# Nanobody design against an Enterobacterales nucleotidyltransferase domain protein

An arginine on one of the target's helices stands out at this site, enclosed by aromatic and acidic side chains of the starting binder. The target is a polymerase beta nucleotidyltransferase domain-containing protein from Enterobacterales, and the binder is a 123-residue nanobody (VHH). All structures here are predicted, and every change in binding is computed from them, not measured.

Target sequence: MKVADNKDIPLPGSVEIQPEFWLVIEDVVSRLTLSFHEIIHSIYVYGSVAEGRAKTGKSDLDMTIIFRQKLAQTTTEQLAKIHAELERNNSTVSKIDFDCGFLEEVLSQDNILSWGYWLKHHCRCVYGEDLSQYFQPFKPSRAIAVAVNGDFQQVLSRLITQMKMSSDVIKKQQLLCSAARKLIRSTNILRNEQDDEWPDSLNEHRNWFIARYPSLEKDIDDLMAIGTGGRGNLDDYEKRLITFASWLNAEFLRY

Starting binder: EVQLVESGGGLVQPGGSLRLSCAASGFILLIYTMYWVRQAPGKGLEWVSEIYKFSDTTKYADSVEGRFTISRDNAKNTLYLQMNSLRPEDTAVYYCAKSGHGGGGGYDYIDSRGQGTLVTVSS

Structure prediction before any mutation:
Amino acid sequence: MKVADNKDIPLPGSVEIQPEFWLVIEDVVSRLTLSFHEIIHSIYVYGSVAEGRAKTGKSDLDMTIIFRQKLAQTTTEQLAKIHAELERNNSTVSKIDFDCGFLEEVLSQDNILSWGYWLKHHCRCVYGEDLSQYFQPFKPSRAIAVAVNGDFQQVLSRLITQMKMSSDVIKKQQLLCSAARKLIRSTNILRNEQDDEWPDSLNEHRNWFIARYPSLEKDIDDLMAIGTGGRGNLDDYEKRLITFASWLNAEFLRY
Amino acid sequence: EVQLVESGGGLVQPGGSLRLSCAASGFILLIYTMYWVRQAPGKGLEWVSEIYKFSDTTKYADSVEGRFTISRDNAKNTLYLQMNSLRPEDTAVYYCAKSGHGGGGGYDYIDSRGQGTLVTVSS
Repeated sequence: MKVADNKDIPLPGSVEIQPEFWLVIEDVVSRLTLSFHEIIHSIYVYGSVAEGRAKTGKSDLDMTIIFRQKLAQTTTEQLAKIHAELERNNSTVSKIDFDCGFLEEVLSQDNILSWGYWLKHHCRCVYGEDLSQYFQPFKPSRAIAVAVNGDFQQVLSRLITQMKMSSDVIKKQQLLCSAARKLIRSTNILRNEQDDEWPDSLNEHRNWFIARYPSLEKDIDDLMAIGTGGRGNLDDYEKRLITFASWLNAEFLRY
Repeated sequence: EVQLVESGGGLVQPGGSLRLSCAASGFILLIYTMYWVRQAPGKGLEWVSEIYKFSDTTKYADSVEGRFTISRDNAKNTLYLQMNSLRPEDTAVYYCAKSGHGGGGGYDYIDSRGQGTLVTVSS
């Protein structure tokens, strides 16, 4: 009797990090380890910098920092001061984001679908011992899709409200783009438990969605246009996003 | 275990004020972006305000700008929402919420929220 092959979700690529962003990473790691050497376990990068596609002055530096223990209040206040200094000194990035955790939390079975999945499939270790080695590669599952994207209505509400408040057309377009991208990725929560594909790109999510919901091809293509920076009426785009989010929530509740 | 406990809701007349509190345990507020969200009867969740991790930078929904103030007391690990000049349309269950991990790089999400506190604005 043959056991069916299961495909693992791909690991992060090894694309070369751009040298000017490496300088920022080195500054952050050096400054953090100078102050917190005994309590830092490991440091990781993710996002556009980790993927080698960051843009000078526009991209964030996104970092996950794992501490050996829960932080004390005074240590957290020191970290906040260091964070502010690093942002002032590193104009290469628009923002430095610290995603903080500690060992007991990260290695807990309760957090395997959040922290474990995150470290294994999104993070690249730049300091310390790589915790991703303690997790097997994850397989496609609805549980992971829900853990990552089940919050789509709350996120959408925030992004649309912020879009309406902005007086900056570029910012409005960026917020709608982010909302559309979130919704497209969130369609993965509708996966069958037997599916062994794991869409990554927006186009992969679109194609997978249309295979299951062919009557909604226009609807997802409207989101793709918004999510890839297409020009159009912002009020119309907002209405399409809200309508699709309502449908997605109703369809998910049937599961 | 992460817990968020909202309090301070109640019945208030239009034009009145309330101060909501959110007592946090199991984590330190300063390292997470914290939110206030609300849900009016028969409606979906509406983002109201946020205070950014590591800073005092705040943002507000247009409907509450100038009337509501979010703040954080790090010593008490407590989030606040001062609500002034209340209107009937502010009637809702108010929740505090905590950001999750990996929120940078385009992966925004809300990790946890409390059970809520009811604010009713009517004459």

Numbering is sequential along each chain and follows no antibody scheme. The arginine, target Arg158, forms salt bridges with binder Glu50 and Asp108 and lies against binder Tyr35 and Trp47. The binder's CDR1 and CDR2 loops cover the target helix running from Gln73 to His83, while CDR3 reaches target Trp115 and His122. Each mutant is built on the running best, initially the starting binder.

Mutant 1. Leu30Tyr+Ile31Tyr changes adjacent CDR1 residues: Leu30 rests on target Thr76 and Glu77, and Ile31 on Thr76. After these replacements, the binder is predicted to show a large loss in affinity relative to the running best. Neither tyrosine can be placed with confidence. Two large rings may crowd the helix, but there are no reliable contacts to confirm this or to single out either one.

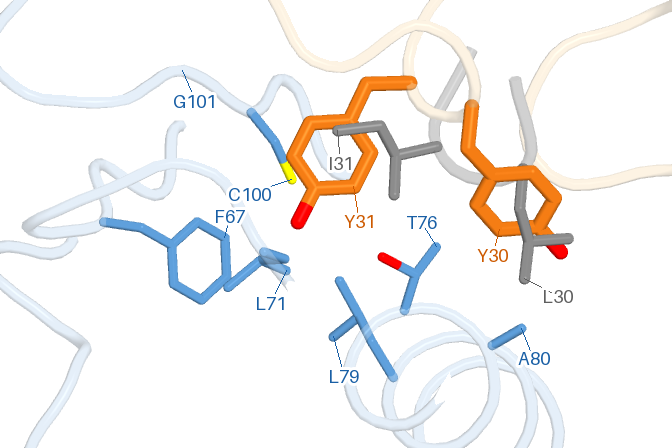
Leu30Tyr+Ile31Tyr near target Leu71, Thr76, Leu79 and Cys100, with old side chains in gray, new ones in orange and target residues in blue. Only one of the repeated predictions is pictured each time, with dashes for its possible hydrogen bonds; some don't hold up in repeat predictions, and the text doesn't count them.

Mutant 2. Tyr107Pro replaces a CDR3 ring that lies against target His122. This variant, set against the running best, is predicted to be a roughly equivalent binder and is not kept. The proline makes no lasting target contact, while binder framework residue Asp62 gains one with target Met165. Either the tyrosine adds little in this version of the loop or the new contact offsets its loss.

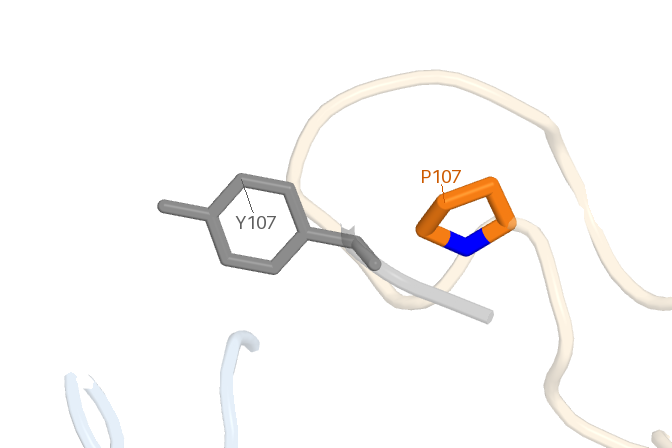
Tyr107Pro, with the old binder laid onto the new pose and no target residue near enough to draw.

Mutant 3. Gly105Phe adds a side chain in CDR3 where the glycine backbone hydrogen-bonds to target Asp62. In comparison to the running best, the binder carrying it shows a computed gain in affinity, and it becomes the new running best. Phe105 trades the hydrogen bond for packing against target Tyr117, Trp118 and Val148. Covering this aromatic and aliphatic patch, which glycine has no side chain to reach, probably accounts for the gain.

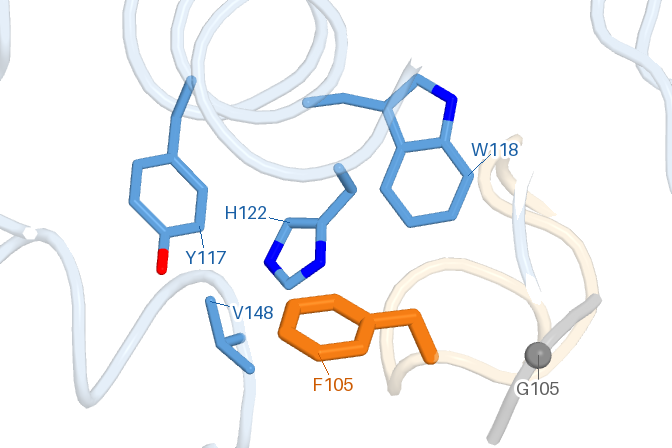
Gly105Phe with target Tyr117, Trp118, His122 and Val148, the old binder laid onto the new pose.

Mutant 4. Ile31Leu+Gly103Ser alters CDR1, where Ile31 touches target Thr76, and CDR3, where Gly103 grazes target Tyr46 and Asp99. The pair boosts predicted affinity, and both replacements carry forward. Leu31 keeps Thr76 and adds target Leu71 and Cys100, Ser103 settles against Tyr46, and binder Lys59 leaves target Gln162. Leucine branches farther from the backbone than isoleucine and may fit this nonpolar spot better, although either replacement could be responsible.

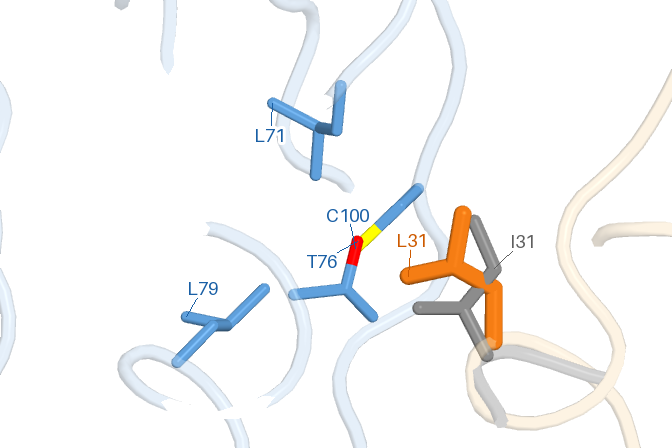
Ile31Leu with target Leu71, Thr76, Leu79 and Cys100.

Mutant 5. Gly104Pro replaces a CDR3 glycine that has no stable contact with the target. Note on this mutant: predicted binding goes down, and the glycine stays. The proline does pack against target Trp118, so an added contact need not be a benefit. Its ring restricts the backbone, which may cost the loop a shape it needs next to Phe105.

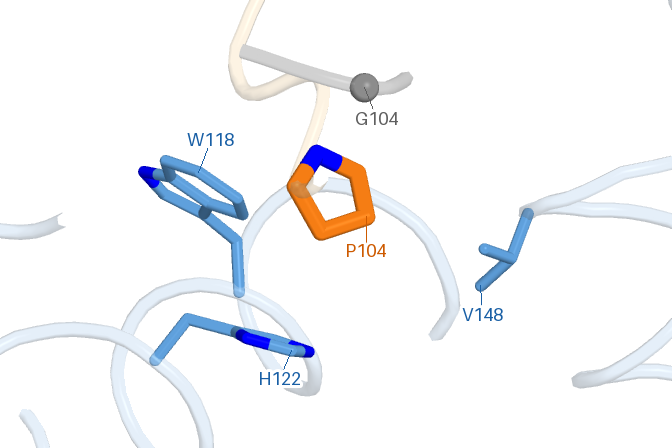
Gly104Pro with target Trp118, His122 and Val148.

Mutant 6. Tyr52Glu+Gly104Pro combines the same proline with a CDR2 replacement, and neither original residue holds a consistent target contact. Predicted affinity for the target: worsened, so the pair is dropped. Glu52 only brushes target Lys95, without forming a salt bridge, and Pro104 again meets target Trp118. The proline alone could explain the loss, and the glutamate does not rescue it.

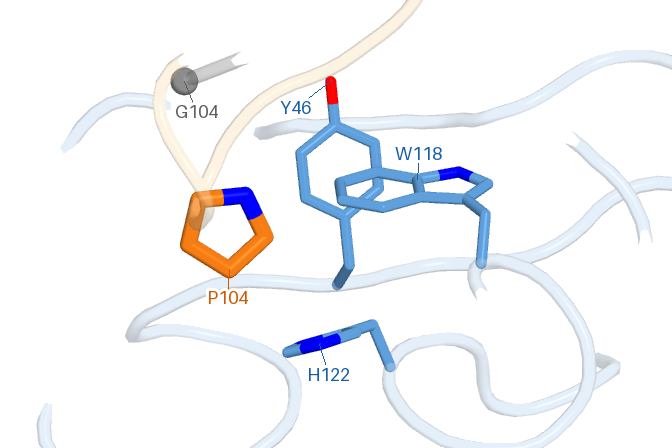
Gly104Pro with target Tyr46, Trp118 and His122, the old binder laid onto the new pose.

Mutant 7. Phe54Leu shrinks a CDR2 side chain that sits against target Leu79, Ala80, His83 and Phe98. After this replacement, the binder is expected to show a gain in affinity over the running best, and Leu54 carries forward. It gives up His83 and retains the other contacts. The nonpolar space between helix and strand may accommodate a flexible aliphatic group more comfortably than a rigid ring.

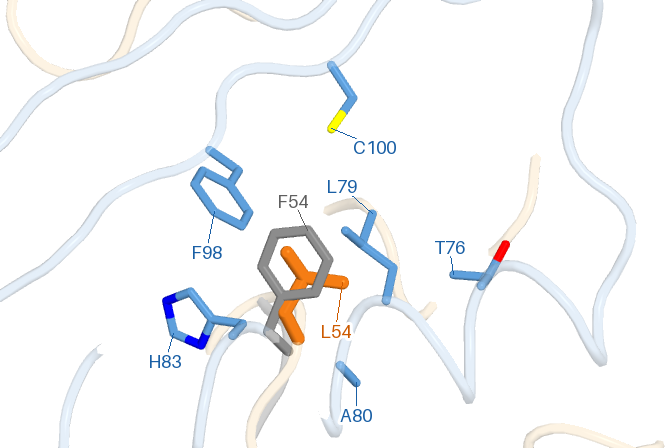
Phe54Leu with target Leu79, Ala80, His83 and Phe98.

Mutant 8. His101Pro replaces a CDR3 residue that now packs against target Asp99, Ser114, Trp115 and Trp118, with hydrogen bonds to Asp99 and the Ser114 backbone. Set against the running best, the variant is predicted to be a much weaker binder and is discarded. Proline keeps only the tryptophans, and binder Tyr107 loses target Ser114 and Val148. Gains elsewhere, including a salt bridge from binder Lys53 to Asp99, do not compensate. Histidine probably suits this position because its ring can both pack and hydrogen-bond, and proline may also distort the loop.

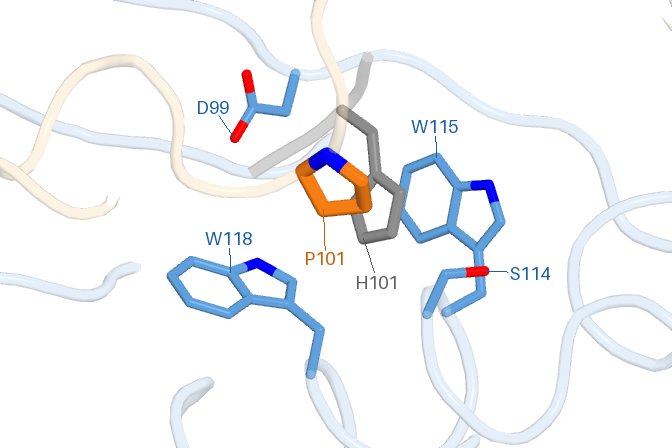
His101Pro with target Asp99, Ser114, Trp115 and Trp118.

Mutant 9. Tyr32Lys+Leu54Val changes a CDR1 tyrosine that grazes target Cys100 and the CDR2 leucine on target Leu79, Ala80 and Phe98. In comparison to the running best, this binder shows a large modelled loss of affinity and is not kept. Lys32 forms a salt bridge with target Asp99 and a hydrogen bond to the Cys100 backbone. However, Val54 reaches only target Ala80 and His83, and binder Ile28 loses target Ala72, Gln73 and Thr76. Lost packing along the helix seems to outweigh the polar gains, though this mutant cannot separate the two replacements.

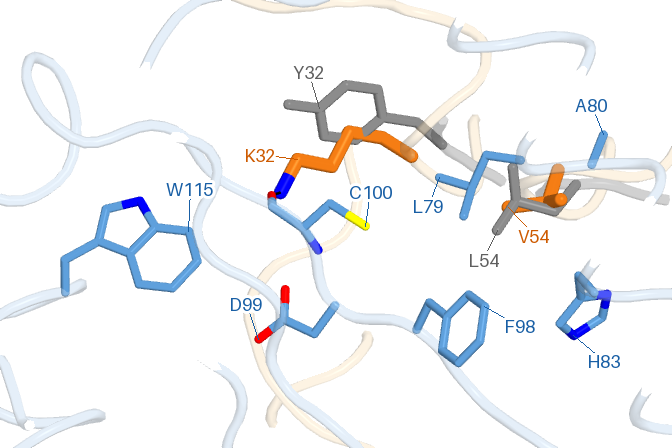
Tyr32Lys+Leu54Val with target Leu79, Ala80, His83, Phe98, Asp99 and Cys100.

Mutant 10. Ile28Thr+Phe105Leu affects CDR1, where Ile28 lies on target Leu71, Ala72, Gln73 and Thr76, and CDR3, where Phe105 now meets target Trp118, His122 and Val148. The pair severely compromises predicted affinity and is dropped. Thr28 only skims Leu71 and Thr76, and Leu105 misses Val148. Binder Leu31 also loses Leu71, and binder His101 loses target Ser114. Trimming hydrophobic side chains in both loops probably loosens each, in unknown proportion.

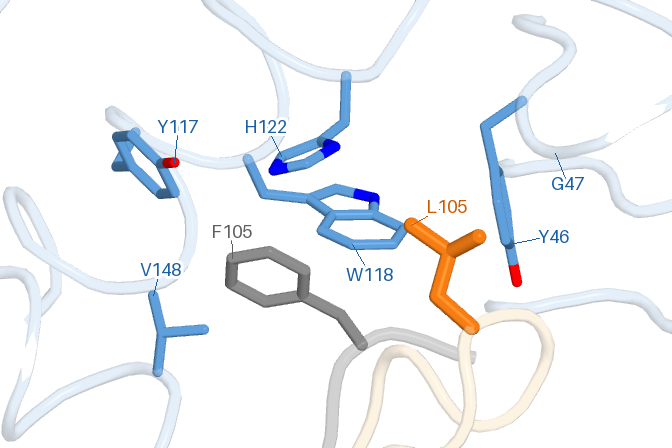
Phe105Leu with target Tyr117, Trp118, His122 and Val148.

Mutant 11. Ile28Val+Lys53Val shortens the same isoleucine and removes a CDR2 lysine that forms a salt bridge with target Asp97 and a hydrogen bond to the target Phe98 backbone. Note on this pair: computed binding goes down sharply, leaving the running best in place. Val28 has only glancing contact with target Leu71 and Thr76, as does Val53 with target His83 and Phe98. The binder shifts, taking Phe105 off target Trp118 and Tyr107 off target Ser114 and Val148. The lost charge pairing, the reduced packing or both may have unseated it.

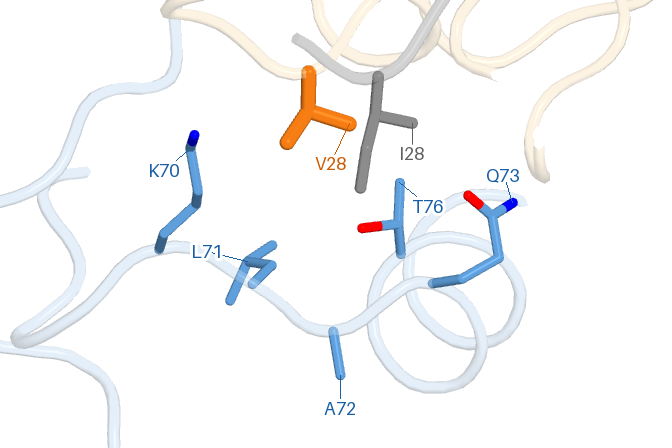
Ile28Val with target Leu71, Ala72, Gln73 and Thr76.

Mutant 12. Tyr32Val+Tyr107Met removes two tyrosines. Tyr32 in CDR1 lightly touches target Cys100, while Tyr107 in CDR3 now hydrogen-bonds to the target Leu113 backbone and packs against target Ser114, Trp118, Ala147 and Val148. Predicted affinity: greatly worsened, and both tyrosines stay. Val32 finds no steady partner, Met107 just reaches target Arg185, and binder Ile28 and Leu31 lose some packing. Tyr107 is far more engaged than when proline was tolerated in mutant 2, so it may have become important, although Tyr32Val could also contribute.

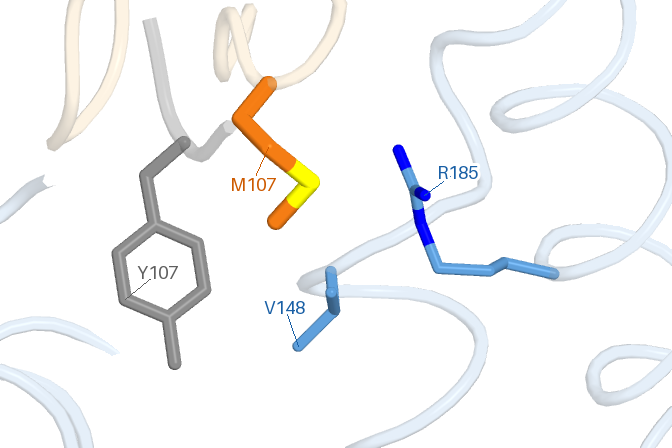
Tyr107Met with target Val148 and Arg185, the old binder laid onto the new pose.

Mutant 13. Asp108Thr removes a CDR3 charge that by now only grazes target Arg158. After this replacement, the binder is predicted to show approximate parity in affinity with the running best, which is retained. Thr108 makes faint contact with target Ala147 and Asp151. The starting salt bridge is already absent from the running best, so there is probably little to lose here.

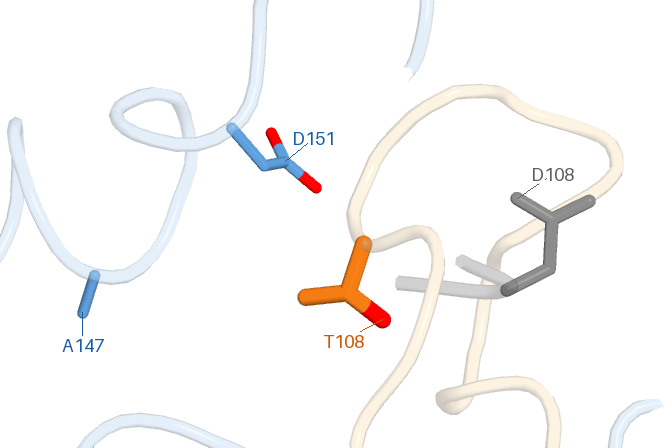
Asp108Thr with target Ala147 and Asp151, the old binder laid onto the new pose.

Mutant 14. Leu31Val+Phe105Leu trims the CDR1 residue on target Leu71, Thr76 and Cys100 and the CDR3 residue on target Trp118, His122 and Val148. The variant, set against the running best, is modelled as a far weaker binder and is discarded. Val31 keeps only Cys100 and Leu105 only Trp118. Binder Ile28 loses target Ala72 and Thr76, and binder Asn74 loses its backbone hydrogen bond to target Gln73. New contacts at target Gln154 and Ser157 apparently cannot make up for the shorter reach of the pair.

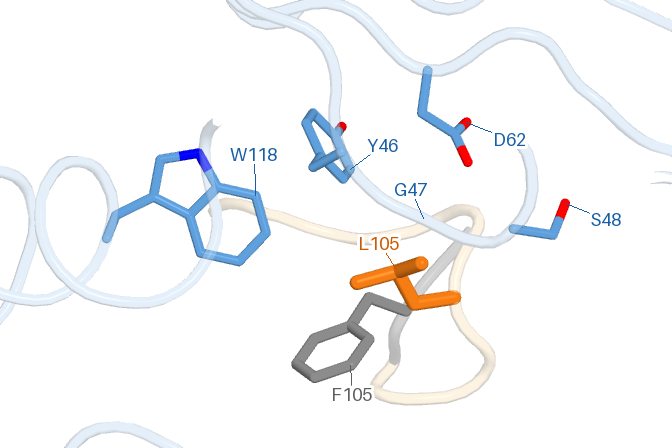
Phe105Leu with target Tyr46, Asp62 and Trp118, the old binder laid onto the new pose.

Mutant 15. Leu54Val, this time alone, shortens the CDR2 side chain on target Leu79, Ala80 and Phe98. In comparison to the running best, the binder carrying it shows a large predicted loss of affinity, so leucine stays. Valine keeps these partners and adds target His83, so its own contacts do not explain the result. Binder Ile28, however, loses target Ala72 and Gln73, and binder Leu31 loses target Leu71. Ile28 also slips in mutant 9, suggesting that a short side chain branched near the backbone disturbs the seating of neighbouring CDR1.

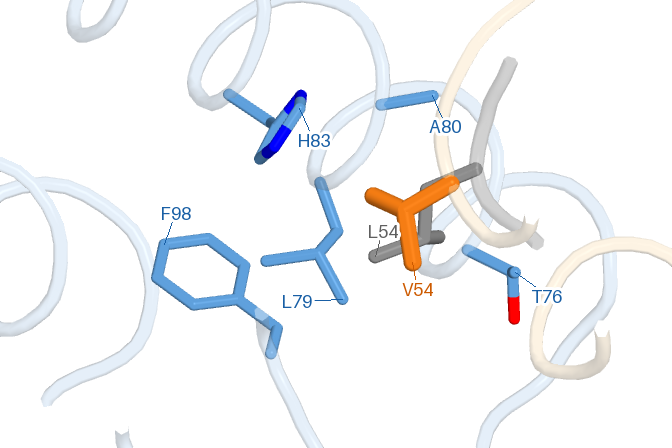
Leu54Val with target Leu79, Ala80, His83 and Phe98.

Mutant 16. Gly106Asn adds a polar side chain in CDR3 where glycine skims target Val148, Asp151 and Lys182. The replacement compromises predicted affinity and is not kept. Asn106 makes no persistent contact, and binder Tyr107 loses target Ser114 and Val148, although binder Ala61 gains target Met165. Glycine may permit the turn that positions Tyr107.

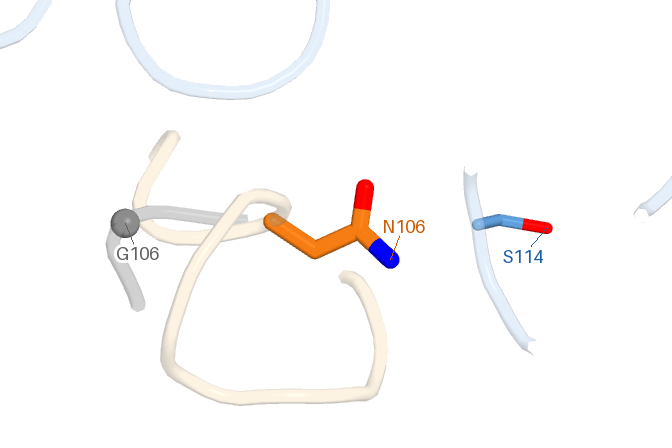
Gly106Asn with target Ser114, the old binder laid onto the new pose.

Mutant 17. Phe105Leu alone replaces the CDR3 ring on target Trp118, His122 and Val148. Note on this mutant: modelled binding goes down, and phenylalanine stays. Leu105 has no settled target contact, and binder Tyr107 loses target Ser114. Leucine covers less of this patch in every mutant that carries it, suggesting that the ring's size and flat face matter. The larger predicted losses in mutants 10 and 14 point to added costs from Ile28Thr and Leu31Val.

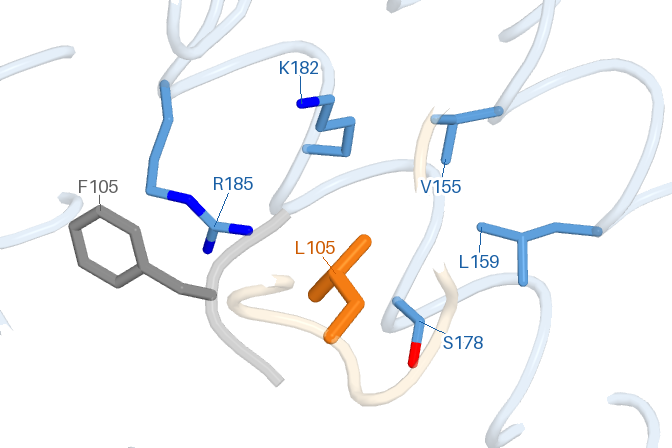
Phe105Leu with target Val155, Leu159, Lys182 and Arg185, the old binder laid onto the new pose.

The best design overall is mutant 7, which carries Ile31Leu+Phe54Leu+Gly103Ser+Gly105Phe. It is predicted to bind far better than the starting binder, and its interface is modelled with confidence.

Final binder: EVQLVESGGGLVQPGGSLRLSCAASGFILLLYTMYWVRQAPGKGLEWVSEIYKLSDTTKYADSVEGRFTISRDNAKNTLYLQMNSLRPEDTAVYYCAKSGHGSGFGYDYIDSRGQGTLVTVSS

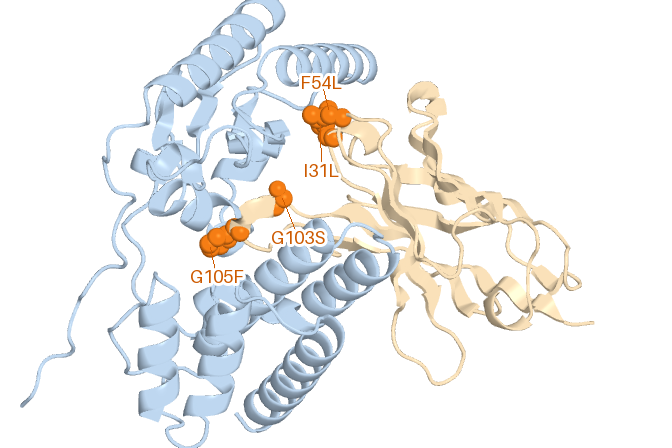
The whole final complex, with the target in pale blue, the binder in pale orange and side chains that differ from the start as orange spheres.

The predictions favor a binder that fits two hydrophobic areas and the polar strand between them. Around target Leu71, Thr76, Leu79 and Phe98, they favor aliphatic side chains with enough reach: isoleucine at binder position 28 and leucine at 31 and 54. Around target Trp118 and Val148, they favor aromatic rings at 105 and 107. Along the strand, binder Lys53 pairs with target Asp97, and binder His101 hydrogen-bonds to target Asp99. Single replacements support the choices at 54, 101 and 105, whereas those at 28, 31, 53 and 107 rest on contacts and paired replacements. Binder Glu50 keeps its salt bridge to target Arg158 but is untested.

The predictions disfavor valine at binder position 54, leucine at 105, proline at 101 or 104, asparagine at 106, tyrosines at 30 and 31 together, and probably smaller side chains at 28 and 31. Position 108 tolerates threonine, while 104 and 106 fare better as glycine, likely because they let CDR3 present its rings to the target.